Biochemist: The target is a YraN family protein from Paracoccaceae, possibly just one domain of it: MSGLVSYLSGLSAEQSVTMHYEARGCRTECQRWRGRHGEIDLITRDGADLVFVEVKKSKDFLRAAERVTRAQVQRIQATIFEFLEAQPNGQLTPFRFDVALVNAKGEMQIIENALAY

The starting minibinder is: MHDFRKGPLTKEQQQEELREIRAEMEEYAKTMPPGDAIIEAWLLMVIALAAYHDGDPEFRREIAAIYREIRREILAAA

Predicted structure:
């Protein structure tokens, strides 16, 4: 624990977010998964659901959120579907897309996305 | 870009903000293809929740609820 806590104080935003999901009981599937259409920062499992996470860090949450663009969301959606092709249930796999915002203090705000239909 | 209010909001300011957010998402729905409108409405929700990260939990839930209502309406009309 002490080594892990010290480890967290030196971690990147992506690593900190990964551990946040693990502490909530999610099982990390992949980090920085690269497909043909783009890259996913974190893929984790919350029970039966896949959770695709985009991590944005800036000096404050608003500036971090402003770094999420329509073009990026479109690329992420294409990359998600690419990842699902390899899953046992393919496009029927339940999933969601989350945005994890990290400020300069390392505080997190997870915005769970309802883009999945 | 939507202008967010600074500091803690009164209940009256919260209701005015919700009306403004809804109006902006409704404009996306009227002026864009459905897929584009949904993405823009979602982005506005994300930015608003970030701007009001320490706001009243019910206010934050209402922002998300507006997005879900707008998304549903866009999909039903498509």
């Amino acid at each position: 624990m002490s080594g892990l806590v010290s480890y967290l104080s030196g971690l990147s935003a992506e690593q900190s977010v990964t551990m946040h999901y693990e502490a909530r009981g999610c099982r990390t599937e992949c980090q920085r998964w690269r497909g043909r259409h783009g890259e996913i920062d974190l893929i984790t499992r919350d029970g039966a659901d896949l959770v695709f996470v985009e991590v944005k860090k800036s000096k404050d949450f608003l500036r971090a959120a402003e770094r999420v663009t329509r073009a990026q969301v479109q690329r992420i959606q294409a990359t998600i579907f690419e990842f699902l092709e390899a899953q046992p249930n393919g496009q029927l796999t339940p999933f969601r897309f989350d945005v994890a915002l990290v400020n300069a203090k390392g505080e997190m705000q997870i915005i769970e996305n309802a883009l999945a239909y | 870009m939507h202008d967010f209010r600074k500091g803690p909001l009164t209940k009256e300011q919260q209701q005015e903000e919700l009306r403004e957010i809804r109006a902006e998402m409704e404009e996306y729905a009227k002026t864009m293809p459905p897929g584009d409108a949904i993405i823009e409405a979602w982005l506005l929700m994300v930015i608003a929740l970030a701007a009001y990260h320490d706001g009243d939990p019910e206010f934050r839930r209402e922002i998300a609820a507006i997005y879900r209502e707008i998304r549903r309406e866009i999909l039903a009309a498509a």

Every structure and binding change here is computed by a model that evaluates predicted interfaces, and none is measured.

Binder I39 rests against the target's R70, V73 and Q74, and binder A50 against target F61. How would I39P with A50G change the interaction?

Structural biologist: It would weaken it greatly, the model predicts, leaving no reliable pose. Both sit in the binder's second helix, which proline could kink and glycine could loosen. The starting design remains the parent sequence.

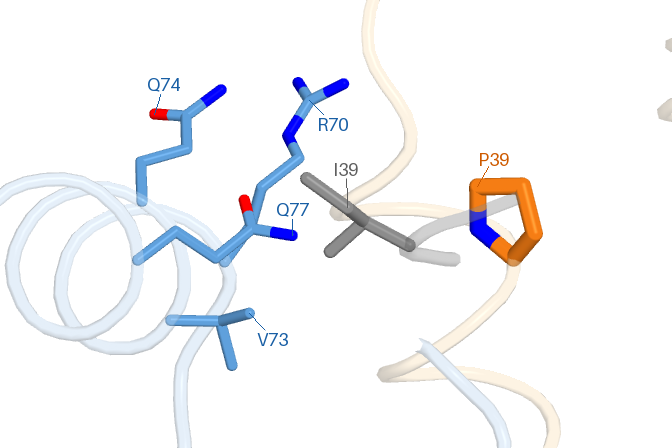
I39P overlaid on the parent's pose near R70, V73 and Q74, with the old side chain gray, the new one orange and target residues blue. Dashes in these pictures mark polar contacts in a single prediction; the text goes by what most predictions agree on, which may be fewer bonds.

Biochemist: Binder D36 forms a salt bridge with target R70, and binder L43 lies against target V68, T69 and R70. Does D36P with L43N weaken the interaction?

Structural biologist: Yes, predicted binding falls sharply, and the model can't place this candidate with confidence. Losing the charge pair could explain that, as could replacing a greasy contact with a polar amide. Neither mutation is kept.

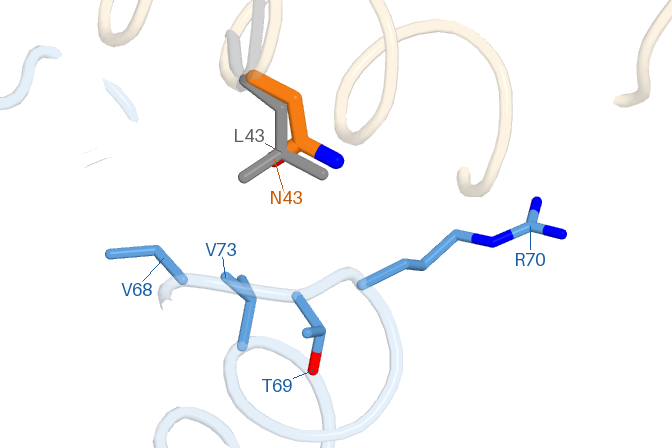
L43N overlaid on the parent's pose beside target V68, T69 and R70.

Biochemist: Could L43V, at that same site, boost binding together with F4R, in a binder loop without stable target contact?

Structural biologist: No, predicted binding stays level, so the parent sequence stands. R4 makes no lasting contact either, and V43 reaches only target V68. A shorter hydrophobic branch seems sufficient there.

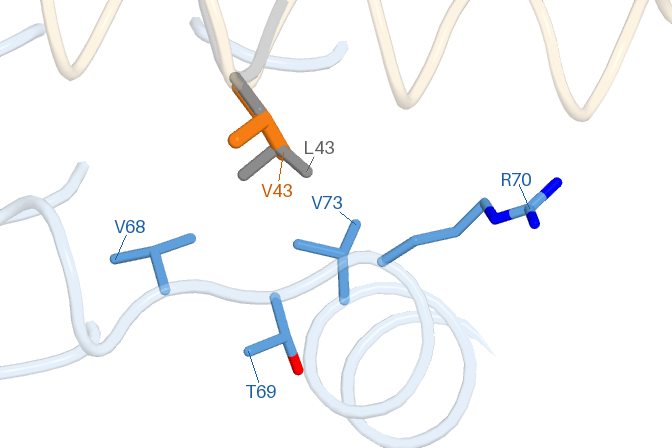
L43V with target V68, T69, R70 and V73.

Biochemist: Binder V46, in the second helix, touches target I111, while A64, in the third, has no consistent partner. How would V46L with A64R change the interaction?

Structural biologist: It is predicted to strengthen it, and this becomes the parent sequence. L46 extends to target A65, V68 and V99 as well as I111, while R64 grazes I110, I111 and E112. Leucine probably fills the hydrophobic patch better, though the mutations aren't tested separately.

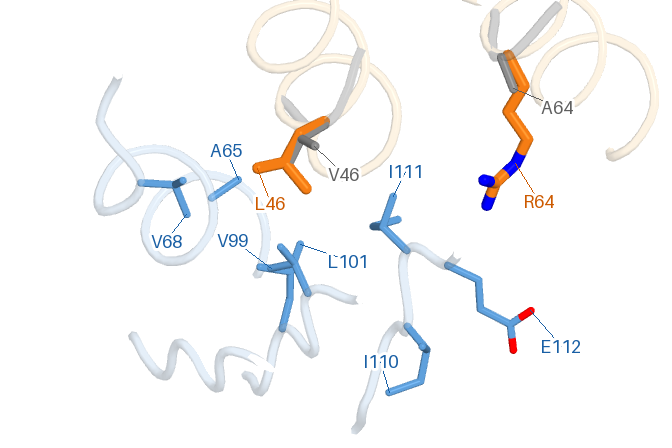
V46L and A64R with target A65, V68, V99, I111 and E112.

Biochemist: Binder E40 also makes a salt bridge with target R70. Does E40K weaken the interaction?

Structural biologist: Yes, severely in the prediction, with no trustworthy pose. Lysine puts a positive charge beside the arginine, presumably turning attraction into repulsion. E40 stays.

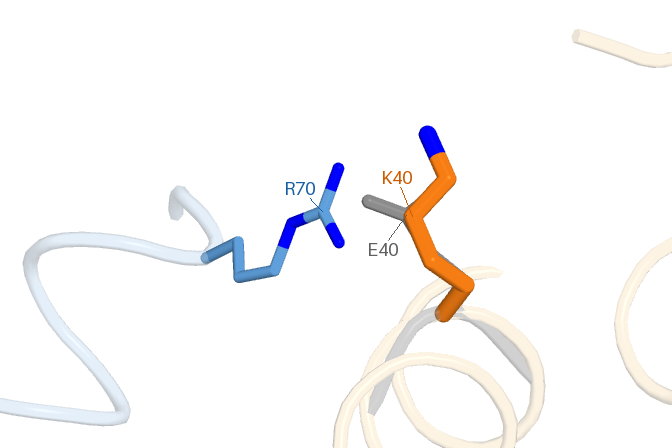
E40K overlaid on the parent's pose next to target R70.

Biochemist: Y67, in the binder's third helix, only brushes target A114, L115 and A116. Could Y67L boost binding?

Structural biologist: No, it is expected to reduce binding greatly, and no dependable pose emerges. Such light contacts don't explain the loss. Perhaps the ring also supports the binder's own fold. Tyrosine stays.

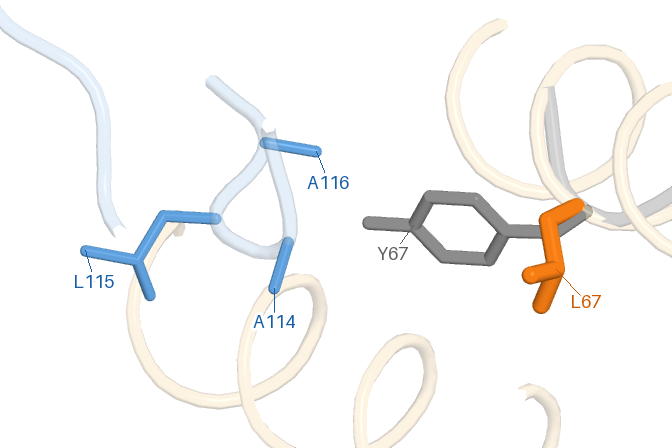
Y67L overlaid on the parent's pose near target A114, L115 and A116.

Biochemist: Binder L46 sits among target A65, V68, V99 and I111, and binder L75 meets target Y117. How would L46F with L75Y change the interaction?

Structural biologist: It would weaken it, by the model's estimate, so both leucines remain. F46 adds target L101 and Y75 still meets Y117, but binder W42 loses target F97. The larger ring at 46 may crowd its neighbour, although Y75 could also contribute.

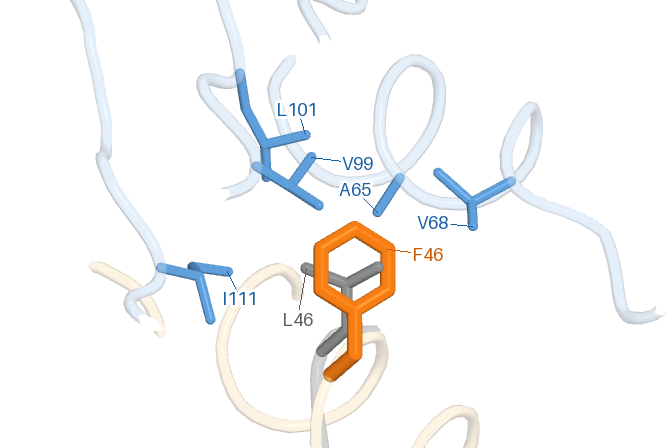
L46F among target A65, V68, V99, L101 and I111.

Biochemist: That tryptophan, in the second helix, touches target V68, V73, F97, V99 and A114. Does W42F weaken the interaction?

Structural biologist: No, the predicted interaction tightens, giving a new parent sequence. F42 keeps just V73 and V99, while binder L46 gains target L101 and binder L75 leaves target Y117. The smaller ring may let the helix settle better, so fit seems to matter more than reach.

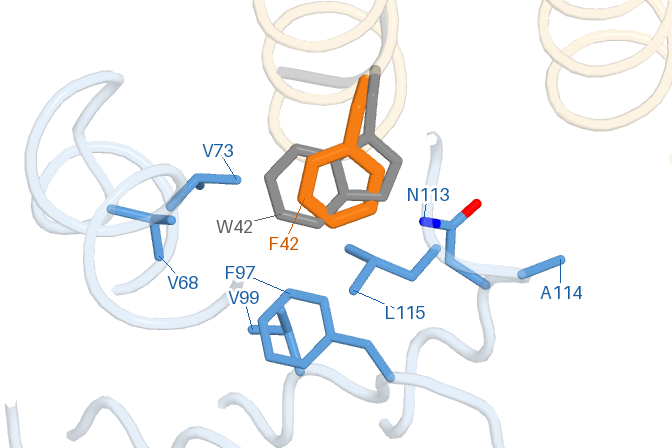
W42F with target V68, V73, F97 and V99.

Biochemist: Binder L43 lies on target V68, T69 and R70, and L46 on the patch around V99, L101 and I111. Could L43F with L46E boost binding?

Structural biologist: No, computed binding drops steeply, without a credible pose, and the candidate is discarded. Burying a carboxylate among hydrophobic side chains is usually costly, and the ring at 43 may be too bulky as well.

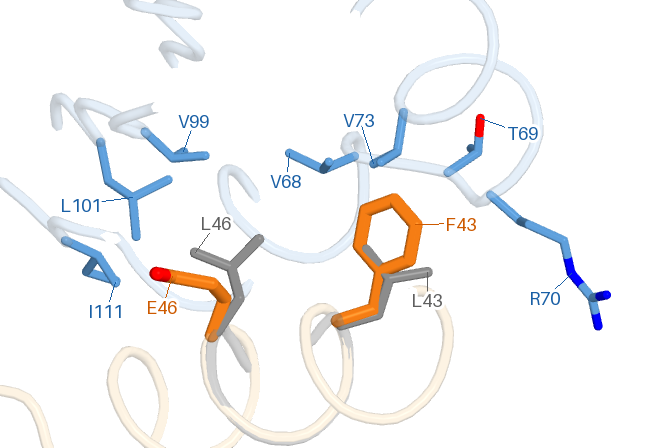
L43F and L46E overlaid on the parent's pose near target V68, R70, V99 and I111.

Biochemist: Q13, in the binder's first helix, makes no stable target contact, and I47, in the second, touches target A65. How would Q13E with I47R change the interaction?

Structural biologist: The model expects it to strengthen, and both mutations join the parent sequence. E13 still has no partner. R47 lies against target L62 and A65, and binder A51 also picks up L62. Arginine's long hydrocarbon stem may cover that helix while its charge stays exposed, but a contribution from E13 can't be excluded.

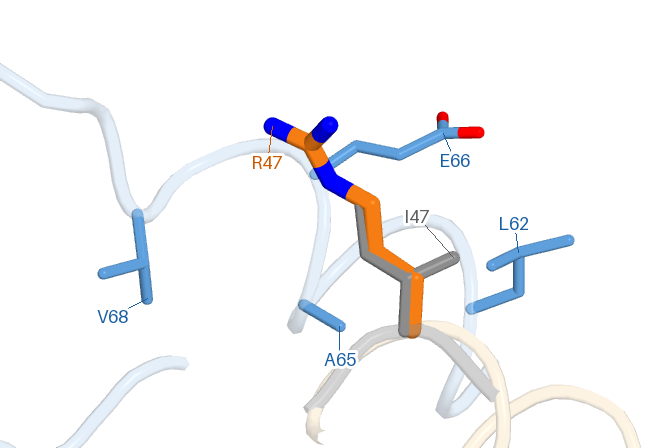
I47R beside target L62, A65 and E66.

Biochemist: Binder F4 now touches target L62, and L43 touches target V68 and R70. Does F4L with L43A weaken the interaction?

Structural biologist: Yes, the predicted loss is large, so neither is kept. L4 has no lasting contact, A43 only skims V68, and binder A51 loses L62. Alanine may be too small where valine sufficed, though uncovering L62 could matter too.

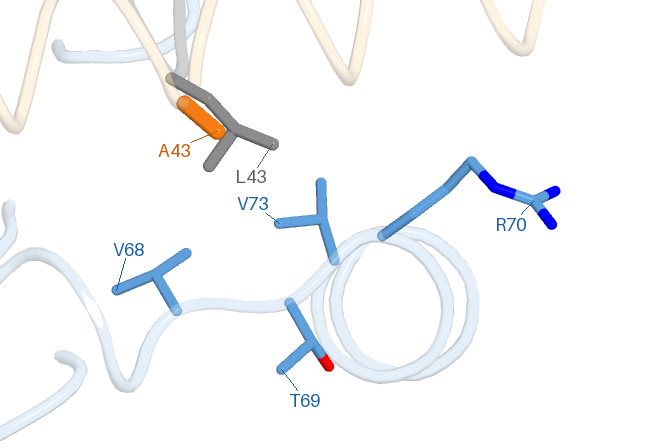
L43A with target V68, T69, R70 and V73.

Biochemist: Binder R71, in the third helix, rests on target A116. Could R71A boost binding alongside L43W, at the V68 and R70 site?

Structural biologist: No, modelled binding is much weaker, and the parent sequence is unchanged. W43 hydrogen-bonds to the target's V68 backbone and A71 meets Y117. Binder R47, R64 and Y67 gain contacts with target E66, N113 and Y117 respectively, but binder I39 loses V73. The bulky indole may lever that part of the helix away.

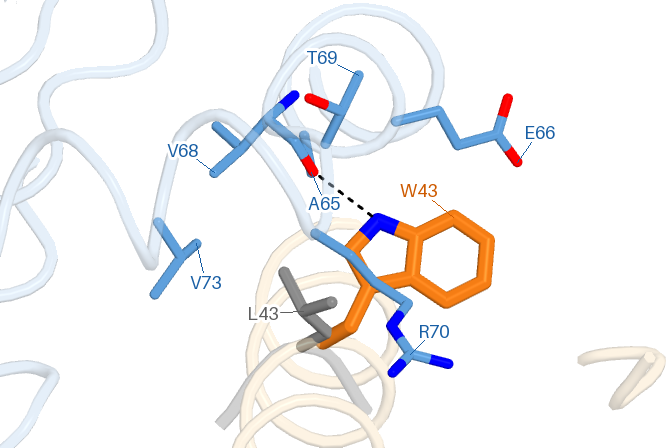
L43W with target V68, T69, R70 and V73.

Biochemist: H53, in a binder loop, touches target F61. How would H53R change the interaction when paired with L43F, again by V68 and R70?

Structural biologist: It would weaken it drastically in the model, which finds no convincing pose, so both are dropped. Every candidate with a ring at 43 has fared badly, suggesting limited room, though each carries a second mutation.

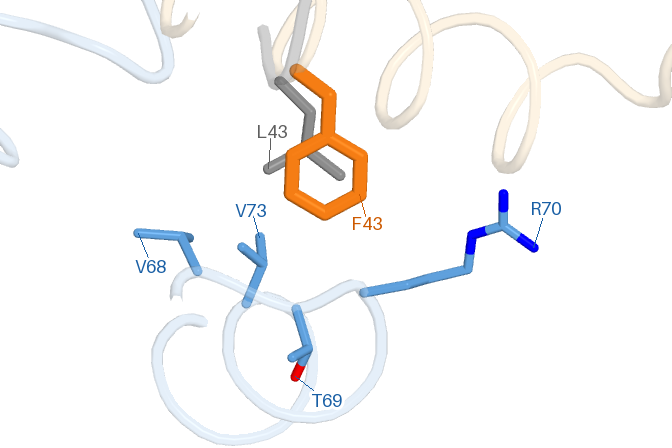
L43F near target V68, T69, R70 and V73.

Biochemist: With binder H53 still on target F61 and R71 on target A116, does H53P with R71A weaken the interaction?

Structural biologist: No, it is predicted to tighten, and this is the new parent sequence. P53 keeps F61, while A71 and binder I38 meet target Y117. Binder R64 and Y67 hydrogen-bond to the backbone of target N113 and L115, respectively. Proline may stiffen the loop, and alanine may let the target's tail come closer. R71A's presence here also points to tryptophan as the earlier problem.

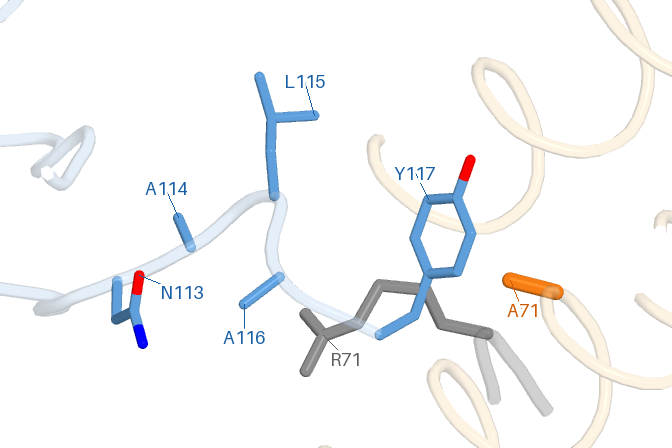
R71A beside target A114, L115, A116 and Y117.

Biochemist: Binder I38, in the second helix, now leans on target Y117. Could I38K boost binding?

Structural biologist: No, predicted binding declines heavily, so isoleucine stays. K38 still touches Y117, but binder R64 and Y67 lose their hydrogen bonds to the backbone of target E112, N113 and L115. A flexible, charged side chain may unsettle that whole stretch.

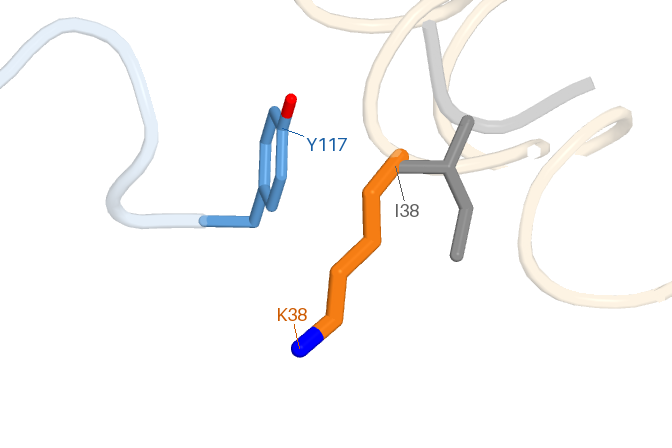
I38K next to target Y117.

Biochemist: M32, in a binder loop, grazes target R70. Binder R68 hydrogen-bonds to the target's A116 backbone and touches Y117. How would M32L with R68I change the interaction?

Structural biologist: The prediction is that it wouldn't change much, and the parent sequence is retained. L32 still grazes R70, and I68 keeps Y117 without the hydrogen bond, so that bond looks dispensable.

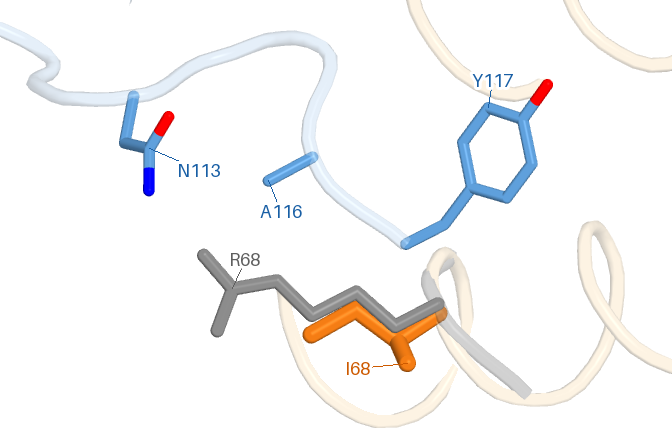
R68I with target N113, A116 and Y117.

Biochemist: Binder F4 touches target L62, and L75 is back on target Y117. Does F4T with L75R weaken the interaction?

Structural biologist: Yes, the model predicts weaker binding, and neither carries forward. R75 keeps Y117 and hydrogen-bonds to the backbone of target L115 and A116, while binder F42, L46 and Y67 gain contacts. However, T4 leaves L62, binder R47 loses target L62 and E66, and binder I38 loses Y117. The new bonds apparently don't repay the lost packing.

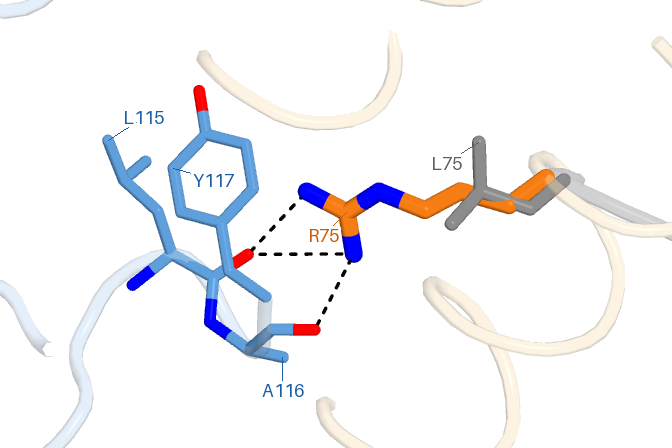
L75R near target L115, A116 and Y117, with the old binder overlaid on the new pose.

Biochemist: Binder F42 touches target V73, A114 and L115, and L46 touches target A65, V68, V99 and I111. Could F42I with L46I boost binding?

Structural biologist: No, computed binding stays about level, so the parent sequence holds. I42 keeps only L115, and I46 only A65 and I111. Binder I38 loses Y117, and R64 and R68 lose hydrogen bonds to the target's N113 and A116 backbone. The contacts don't explain why this costs so little.

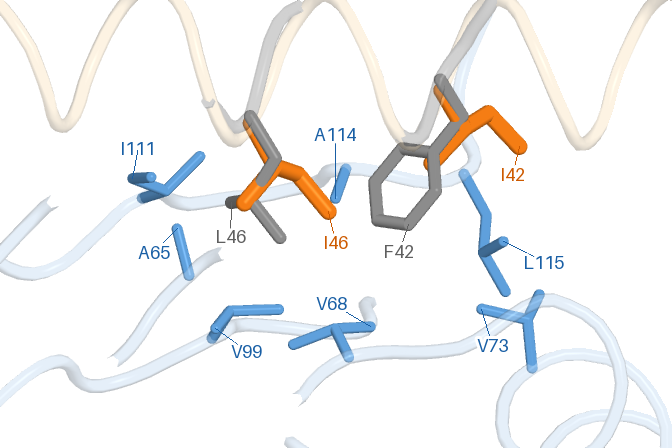
F42I and L46I with target A65, V68, V73, V99, I111 and L115.

Biochemist: Which design comes out best overall?

Structural biologist: The one carrying Q13E, W42F, V46L, I47R, H53P, A64R and R71A. It has a confidently modelled interface and is predicted to bind far better than the start: MHDFRKGPLTKEEQQEELREIRAEMEEYAKTMPPGDAIIEAFLLMLRALAAYPDGDPEFRREIRAIYREIAREILAAA

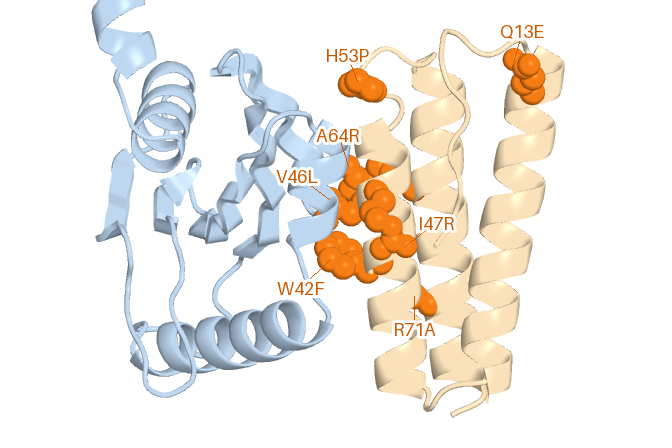
The final complex, with the target pale blue, the binder pale orange and side chains that differ from the start as orange spheres.

Biochemist: What does this target want from a binder?

Structural biologist: The predictions favor an unbroken second helix with moderately sized hydrophobic side chains: isoleucine at 39 against target V73, phenylalanine rather than tryptophan at 42, leucine or valine at 43 against V68, and leucine at 46 by V99 and I111. Isoleucines at 42 and 46 together appear tolerable.

Around that core, they favor acidic residues at 36 and 40 facing target R70, arginine at 47 along L62 and E66, and cover for F61 and L62 from binder A50, P53 and F4. The target's tail is held by binder R64 and Y67 along its backbone, with I38, a small A71 and L75 around Y117.

The clearest things to avoid, each tested alone, are lysine at 38 or 40 and leucine at 67. Paired mutations also argue against proline or glycine in the second helix, an aromatic, asparagine or alanine at 43, and a ring or charge at 46. Extra contacts are no guarantee of better predicted binding, particularly when they come at the expense of packing elsewhere.